# Substitutions in a minibinder against a Rhodobacterales DUF1795 protein

The starting design was a 64-residue helical minibinder directed at a DUF1795 domain-containing protein from Rhodobacterales. All structures and outcomes described here were computed, and none has been verified by measurement.

Target sequence: MKRIALVLTLLMGVPAMADTPLPPACDLLEGIDIAATLGAGTTYVPGMTIENSAVRMSLCSADTPDLSRRMTLMARENLAANVPDAATLRAQMIAELKETIGSAVVIEDVSIGDGGIWVSEIGQLTVWHRGGRVMLIFSPTPMQDRAAAEAAAQAVLAAYP

Starting design: MTEEEREEVEEKFDEILNDSKDENIFDAIMVIIAQVNPEMPFQEFHKESIKLYKKVMKKKKKKK

The binder sat against the target's strands and an adjacent helix. Its N24, in a loop, hydrogen-bonded to the backbone of target P140. On its second helix, D27 formed a salt bridge with target R70 and a hydrogen bond with T72. On its third, F42 lay among target M74, R76, M93, M135 and I137, while H46, K47 and I50 faced the target helix. This design served as the first lead.

## Trial 1: N24R

Affinity annotation (N24R): predicted decline from the current lead. Asparagine had hydrogen-bonded to the backbone of target P140, and with arginine the binder could not be placed reliably. The long, charged side chain probably could not reproduce that short-range bond.

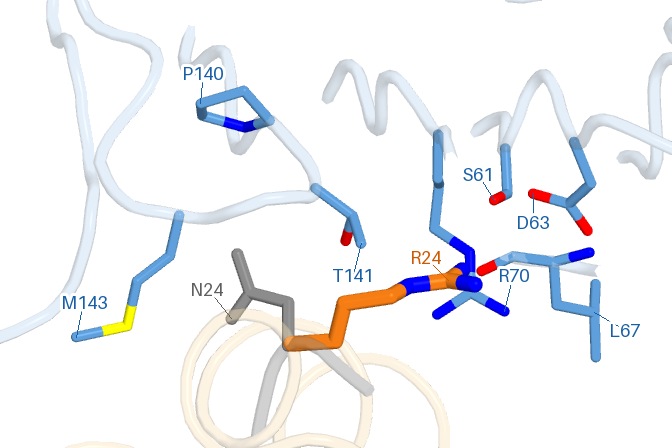
N24R overlaid on the lead's pose near target R70, P140 and M143, with the old side chain gray, the new one orange and target residues blue. The close-ups each come from a single predicted structure, whose polar contacts are dashed; the description keeps to bonds found in a majority of the models.

## Trial 2: F42M

When the binder took on F42M, its predicted engagement with the target was impaired. The phenylalanine had occupied a largely hydrophobic patch on the target, and the variant had no dependable pose. Methionine is also nonpolar, but presumably lacked the broad, rigid shape needed.

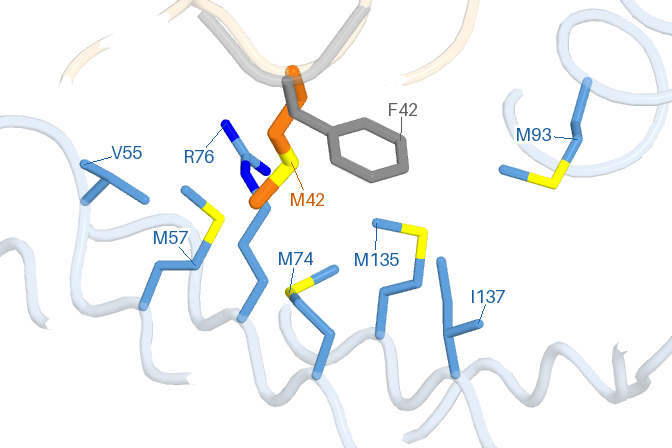
F42M overlaid on the lead's pose, with target M74, R76, M93, M135 and I137.

## Trial 3: I50L

With I50L introduced, the computed verdict for binding was a large improvement. Leucine kept isoleucine's contacts with target L97, T100 and I101 and added E96. Binder H46 gained a hydrogen bond to E96 while losing touch with L97. Leucine branches farther from the backbone and favors helices, which may have improved the fit. This variant became the current lead.

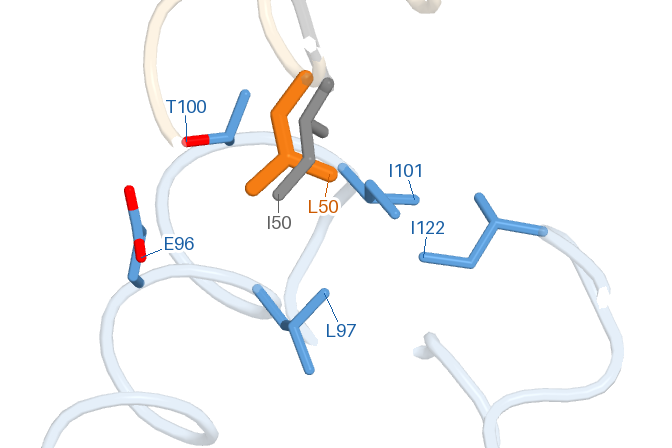
I50L beside target E96, L97, T100 and I101.

## Trial 4: D22M+N24Y+D27K

Affinity annotation (D22M+N24Y+D27K): steep predicted decline, with no trustworthy pose. Binder D22 had only grazed target T141, but N24 had bonded to P140 and touched M143, and D27 had paired with R70. Lysine may have repelled that arginine, though the three effects could not be separated.

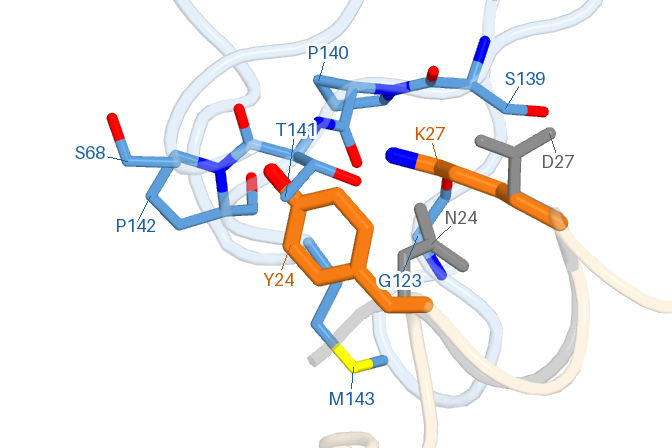
D27K and N24Y overlaid on the lead's pose, near target S139, P140 and M143.

## Trial 5: F42I+L50N+Y53L

Once the binder carried F42I+L50N+Y53L, its modelled engagement was severely impaired and its placement uncertain. The changes removed the ring at 42, made position 50 polar opposite target L97 and I101, and eliminated the tyrosine's hydrogen bond to the backbone of target E121. Any of these could have contributed.

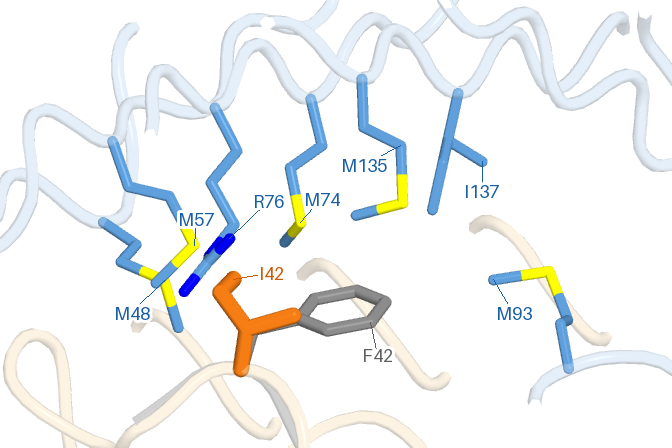
F42I overlaid on the lead's pose, among target M57, M74, M93 and I137.

## Trial 6: N24V

With N24V introduced, the predicted verdict for binding was strong impairment. No convincing pose remained. Valine is close to asparagine in size, but its side chain cannot hydrogen-bond to the backbone of target P140. Together with N24R, this suggested a need for both compactness and polarity.

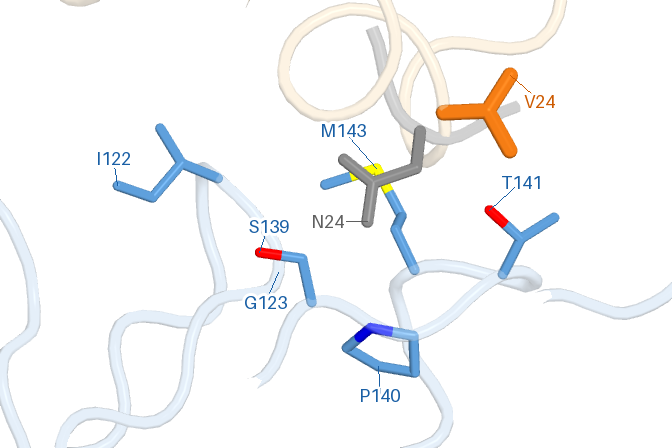
N24V overlaid on the lead's pose, near target G123, P140 and M143.

## Trial 7: M40L+K47R

Affinity annotation (M40L+K47R): predicted decline from the current lead. Arginine kept the backbone hydrogen bond to target E96 and added packing and a salt bridge there, but binder H46 lost its own bond to E96. Leucine gave up methionine's faint contacts with target M48, I50 and M57. The new charge pair apparently did not offset the losses.

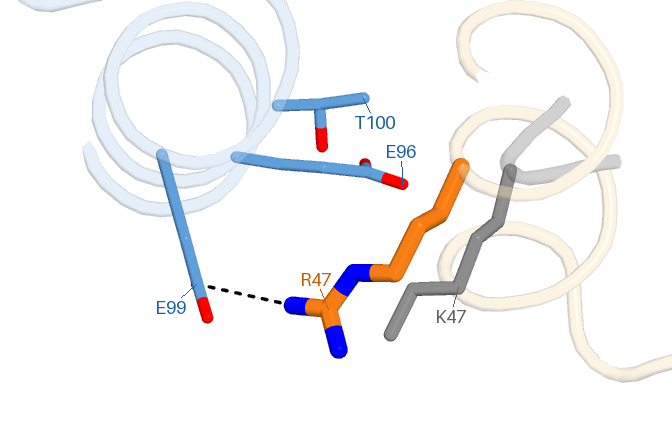
K47R with target E96, E99 and T100.

## Trial 8: E23M+A34M+Y53F

When the binder took on E23M+A34M+Y53F, its computed engagement was impaired. Binder M34 reached beyond target M48 to M57, L59 and M74, while position 23 lost a marginal contact with M143. F53 lay against target E121 and I122 without the tyrosine's hydrogen bond, and the salt bridge from binder D27 disappeared. Broader hydrophobic contact did not ensure a better result.

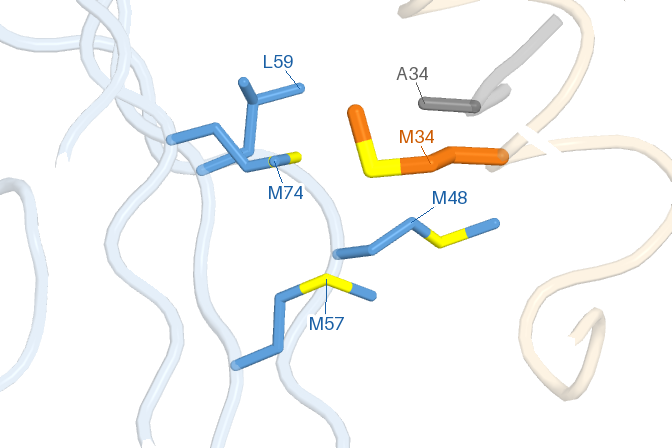
A34M facing target M48, M57, L59 and M74.

## Trial 9: Q43R

With Q43R introduced, the predicted verdict for binding was essentially no change. Arginine, like glutamine, only brushed target E96 and formed no salt bridge. Binder H46 and L50 lost their contacts with E96 at little apparent cost. The lead was retained.

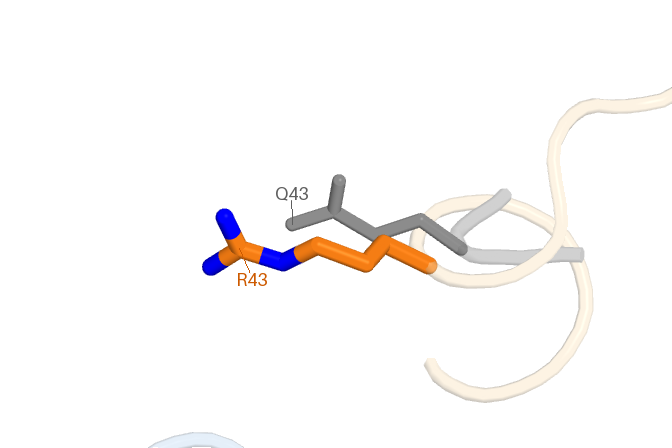
Q43R, with no target residue near enough to be drawn.

## Trial 10: F42L

Affinity annotation (F42L): large predicted decline. The ring had touched target M57, M74, R76, M93, M135 and I137, and leucine left the binder without a reliable placement. As with methionine, hydrophobicity alone seemed insufficient for this wide patch.

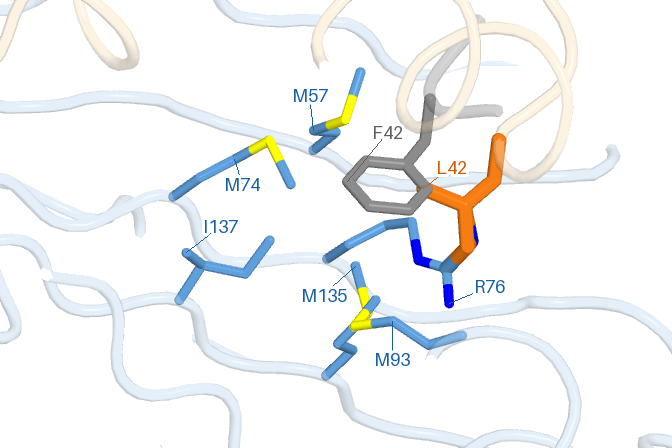
F42L among target M57, M74, R76, M93, M135 and I137.

## Trial 11: E39Y+M40F

With the binder carrying E39Y+M40F, its expected engagement was greatly impaired and no credible pose emerged. Both original loop residues had only skimmed the target around its I50, so lost contacts did not explain the result. Two aromatic rings may have crowded or reshaped the loop.

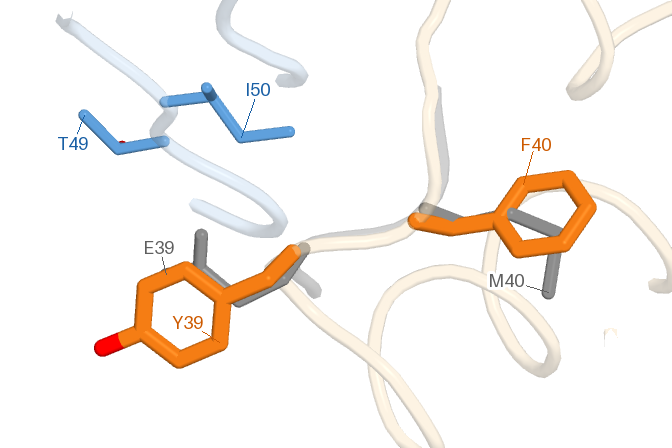
E39Y and M40F near target T49 and I50.

## Trial 12: P38M

When P38M was introduced, the modelled verdict for binding was impairment. Methionine rested against target M48 and I50, which proline had scarcely reached. The contacts did not account for the decline, but proline's rigidity may have helped organize the binder's loop.

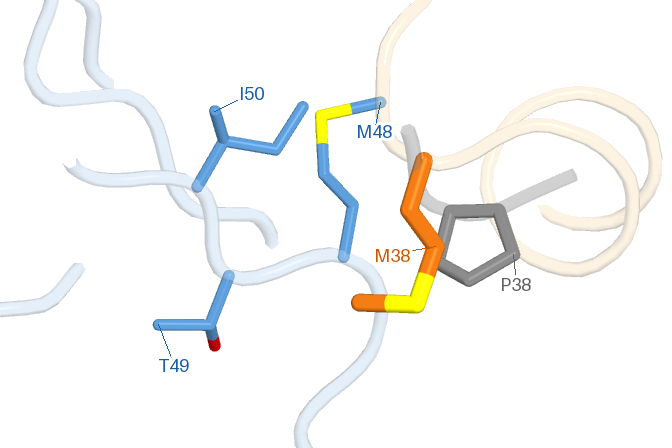
P38M beside target M48, T49 and I50.

## Trial 13: A34L+H46F

Affinity annotation (A34L+H46F): predicted improvement over the current lead. Position 34 traded target M48 for M57. F46 gave up histidine's hydrogen bonds to target E96 and Q124 and lay along M93, E96 and L97, a mostly nonpolar surface that plausibly suited it.

Binder F26 gained contact with target Q124, and binder E39 bonded to target N52. The binder lost D27's salt bridge, K47's backbone bond and F42's contact with target M74. Both substitutions were carried forward, their separate contributions unknown.

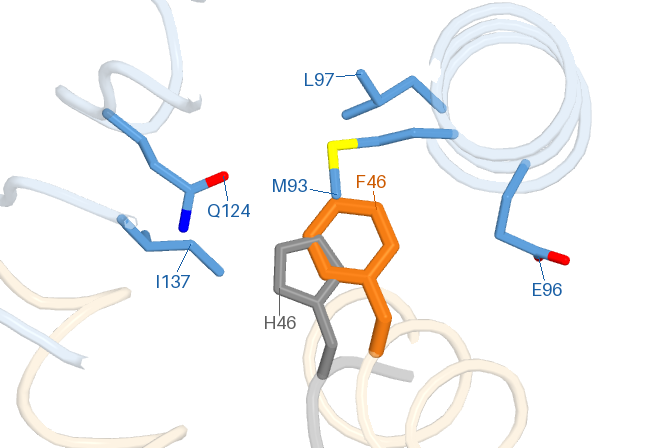
H46F with target M93, E96, L97 and Q124.

## Trial 14: D27N+F42S+F46A

When the binder took on D27N+F42S+F46A, its predicted engagement was sharply impaired, and it adopted a different pose. Position 27 moved from target T72 and S139 to M74 and M135, while the small residues at 42 and 46 ended up near target M48. Removing both rings probably left too little to hold the original arrangement.

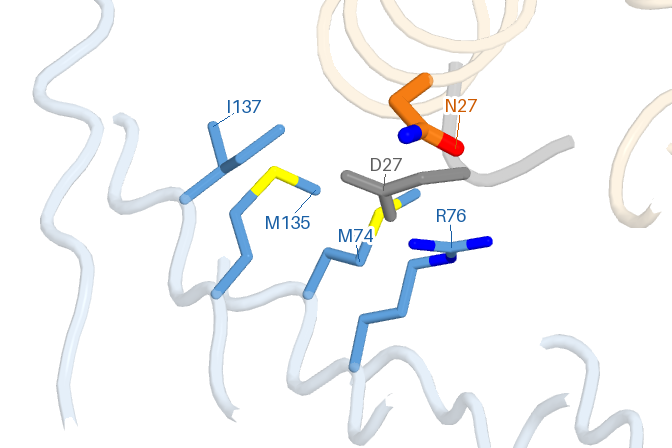
D27N near target M74 and M135, with the earlier binder overlaid on the variant's pose.

## Trial 15: F13A+M30Q+K61A

With F13A+M30Q+K61A introduced, the computed verdict for binding was improvement. Methionine had made glancing contacts with target M74, Q124 and I137, whereas glutamine hydrogen-bonded to Q124, the polar member of that group. Binder E39 lost its bond to target N52. Positions 13 and 61 had no persistent target contact before or after. The new bond was a plausible cause, but was not tested alone. All three substitutions entered the current lead.

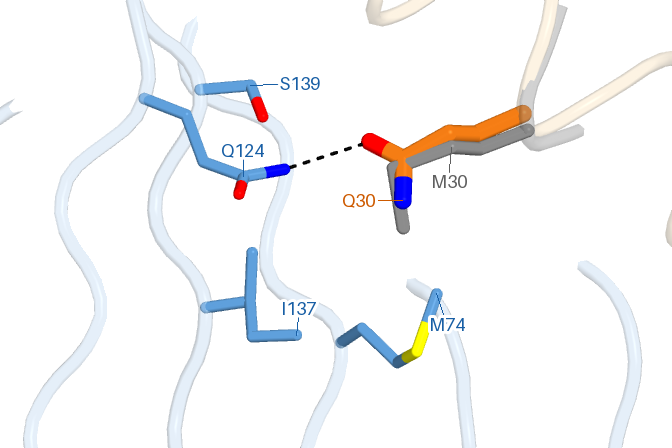
M30Q with target M74, Q124, I137 and S139.

## Trial 16: V31I+Q43R

Affinity annotation (V31I+Q43R): no appreciable predicted departure from the current lead. Isoleucine, like valine, hardly reached target L59. Binder Q43 had by now formed a hydrogen bond with target Q92, which arginine replaced with simple packing. Neither substitution was kept.

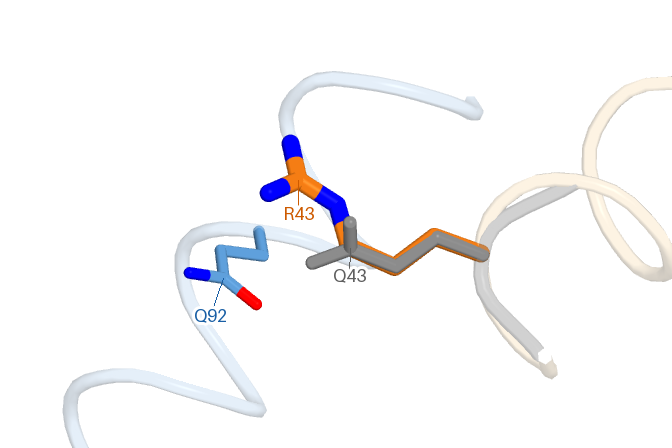
Q43R beside target Q92.

## Trial 17: M57K

When the binder took on M57K, its modelled engagement was preserved. Its methionine had made no lasting target contact, whereas lysine formed a salt bridge with target E121. Binder Y53 also gained contacts with target I101 and E121. A peripheral charge pair may gain little in competition with water, and the lead stayed unchanged.

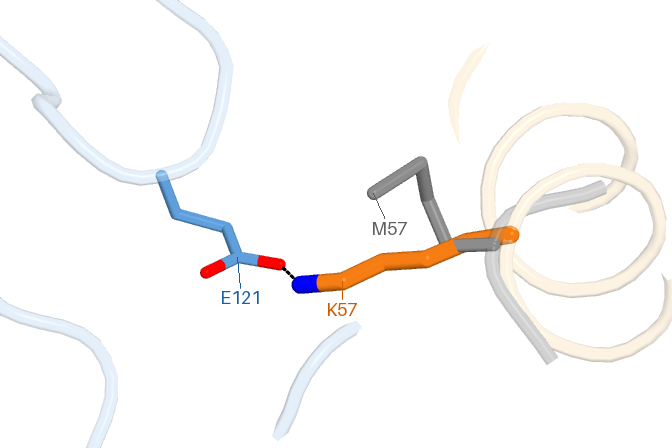
Binder M57K with target E121.

## Trial 18: D19S+D27L+Y53F

With D19S+D27L+Y53F introduced, the predicted verdict for binding was little or no change. Position 19 stayed off the interface. Binder L27 still lay against target T72 and S139 without the hydrogen bond, and F53 exchanged the backbone bond to target E121 for contact with I101, keeping I122. Binder E39 regained its bond to target N52. Neither lost bond appeared essential here, but the variant was not adopted.

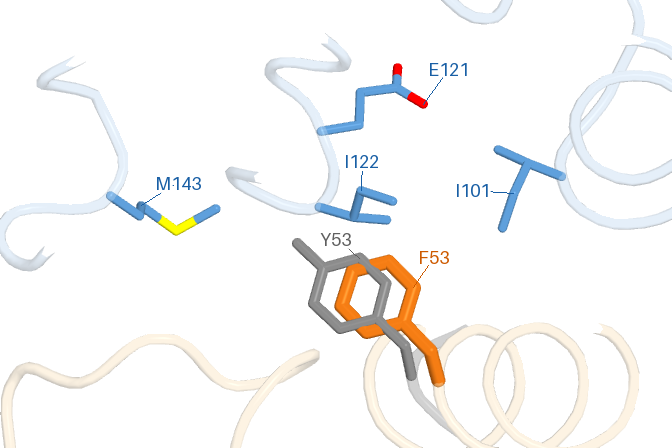
Y53F with target I101, E121 and I122.

## What the predictions favor

The best design came from trial 15 and carried F13A+M30Q+A34L+H46F+I50L+K61A. Its predicted binding was far better than that of the start, and its interface was modelled with confidence.

Final design: MTEEEREEVEEKADEILNDSKDENIFDAIQVIILQVNPEMPFQEFFKESLKLYKKVMKKKAKKK

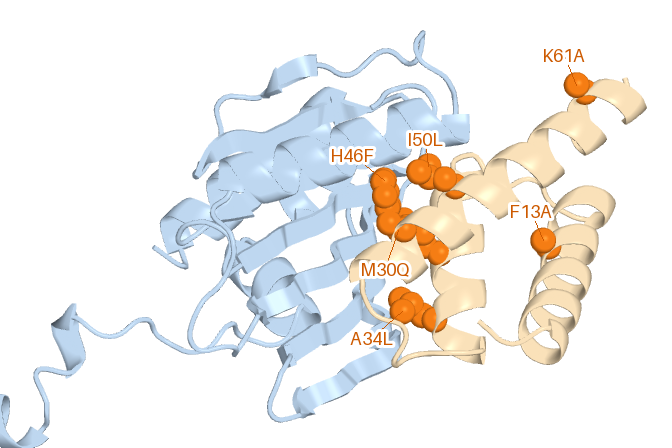
The final complex, with the target pale blue, the binder pale orange and side chains that differ from the start as orange spheres.

The predictions favored a hydrophobic face on the binder's third helix: phenylalanine at 42 against target R76, M93, M135 and I137, and leucine at 50 against target L97, T100 and I101. Phenylalanine at 46, over target M93 and L97, and leucine at 34, against target M57, were favored as a pair.

The preferred polar contacts came from binder N24, bonding to the backbone of target G123 and P140, and, less certainly, from binder Q30, bonding to target Q124. Position 43 accepted glutamine or arginine, and leucine at 27 with phenylalanine at 53 was tolerated in one combination.

The predictions argued against replacing the binder's N24, F42 or P38, or placing aromatic rings at both 39 and 40. Added salt bridges to target E96 or E121 brought no computed gain in the designs tried, and side-chain shape appeared to matter more than sheer extent of contact.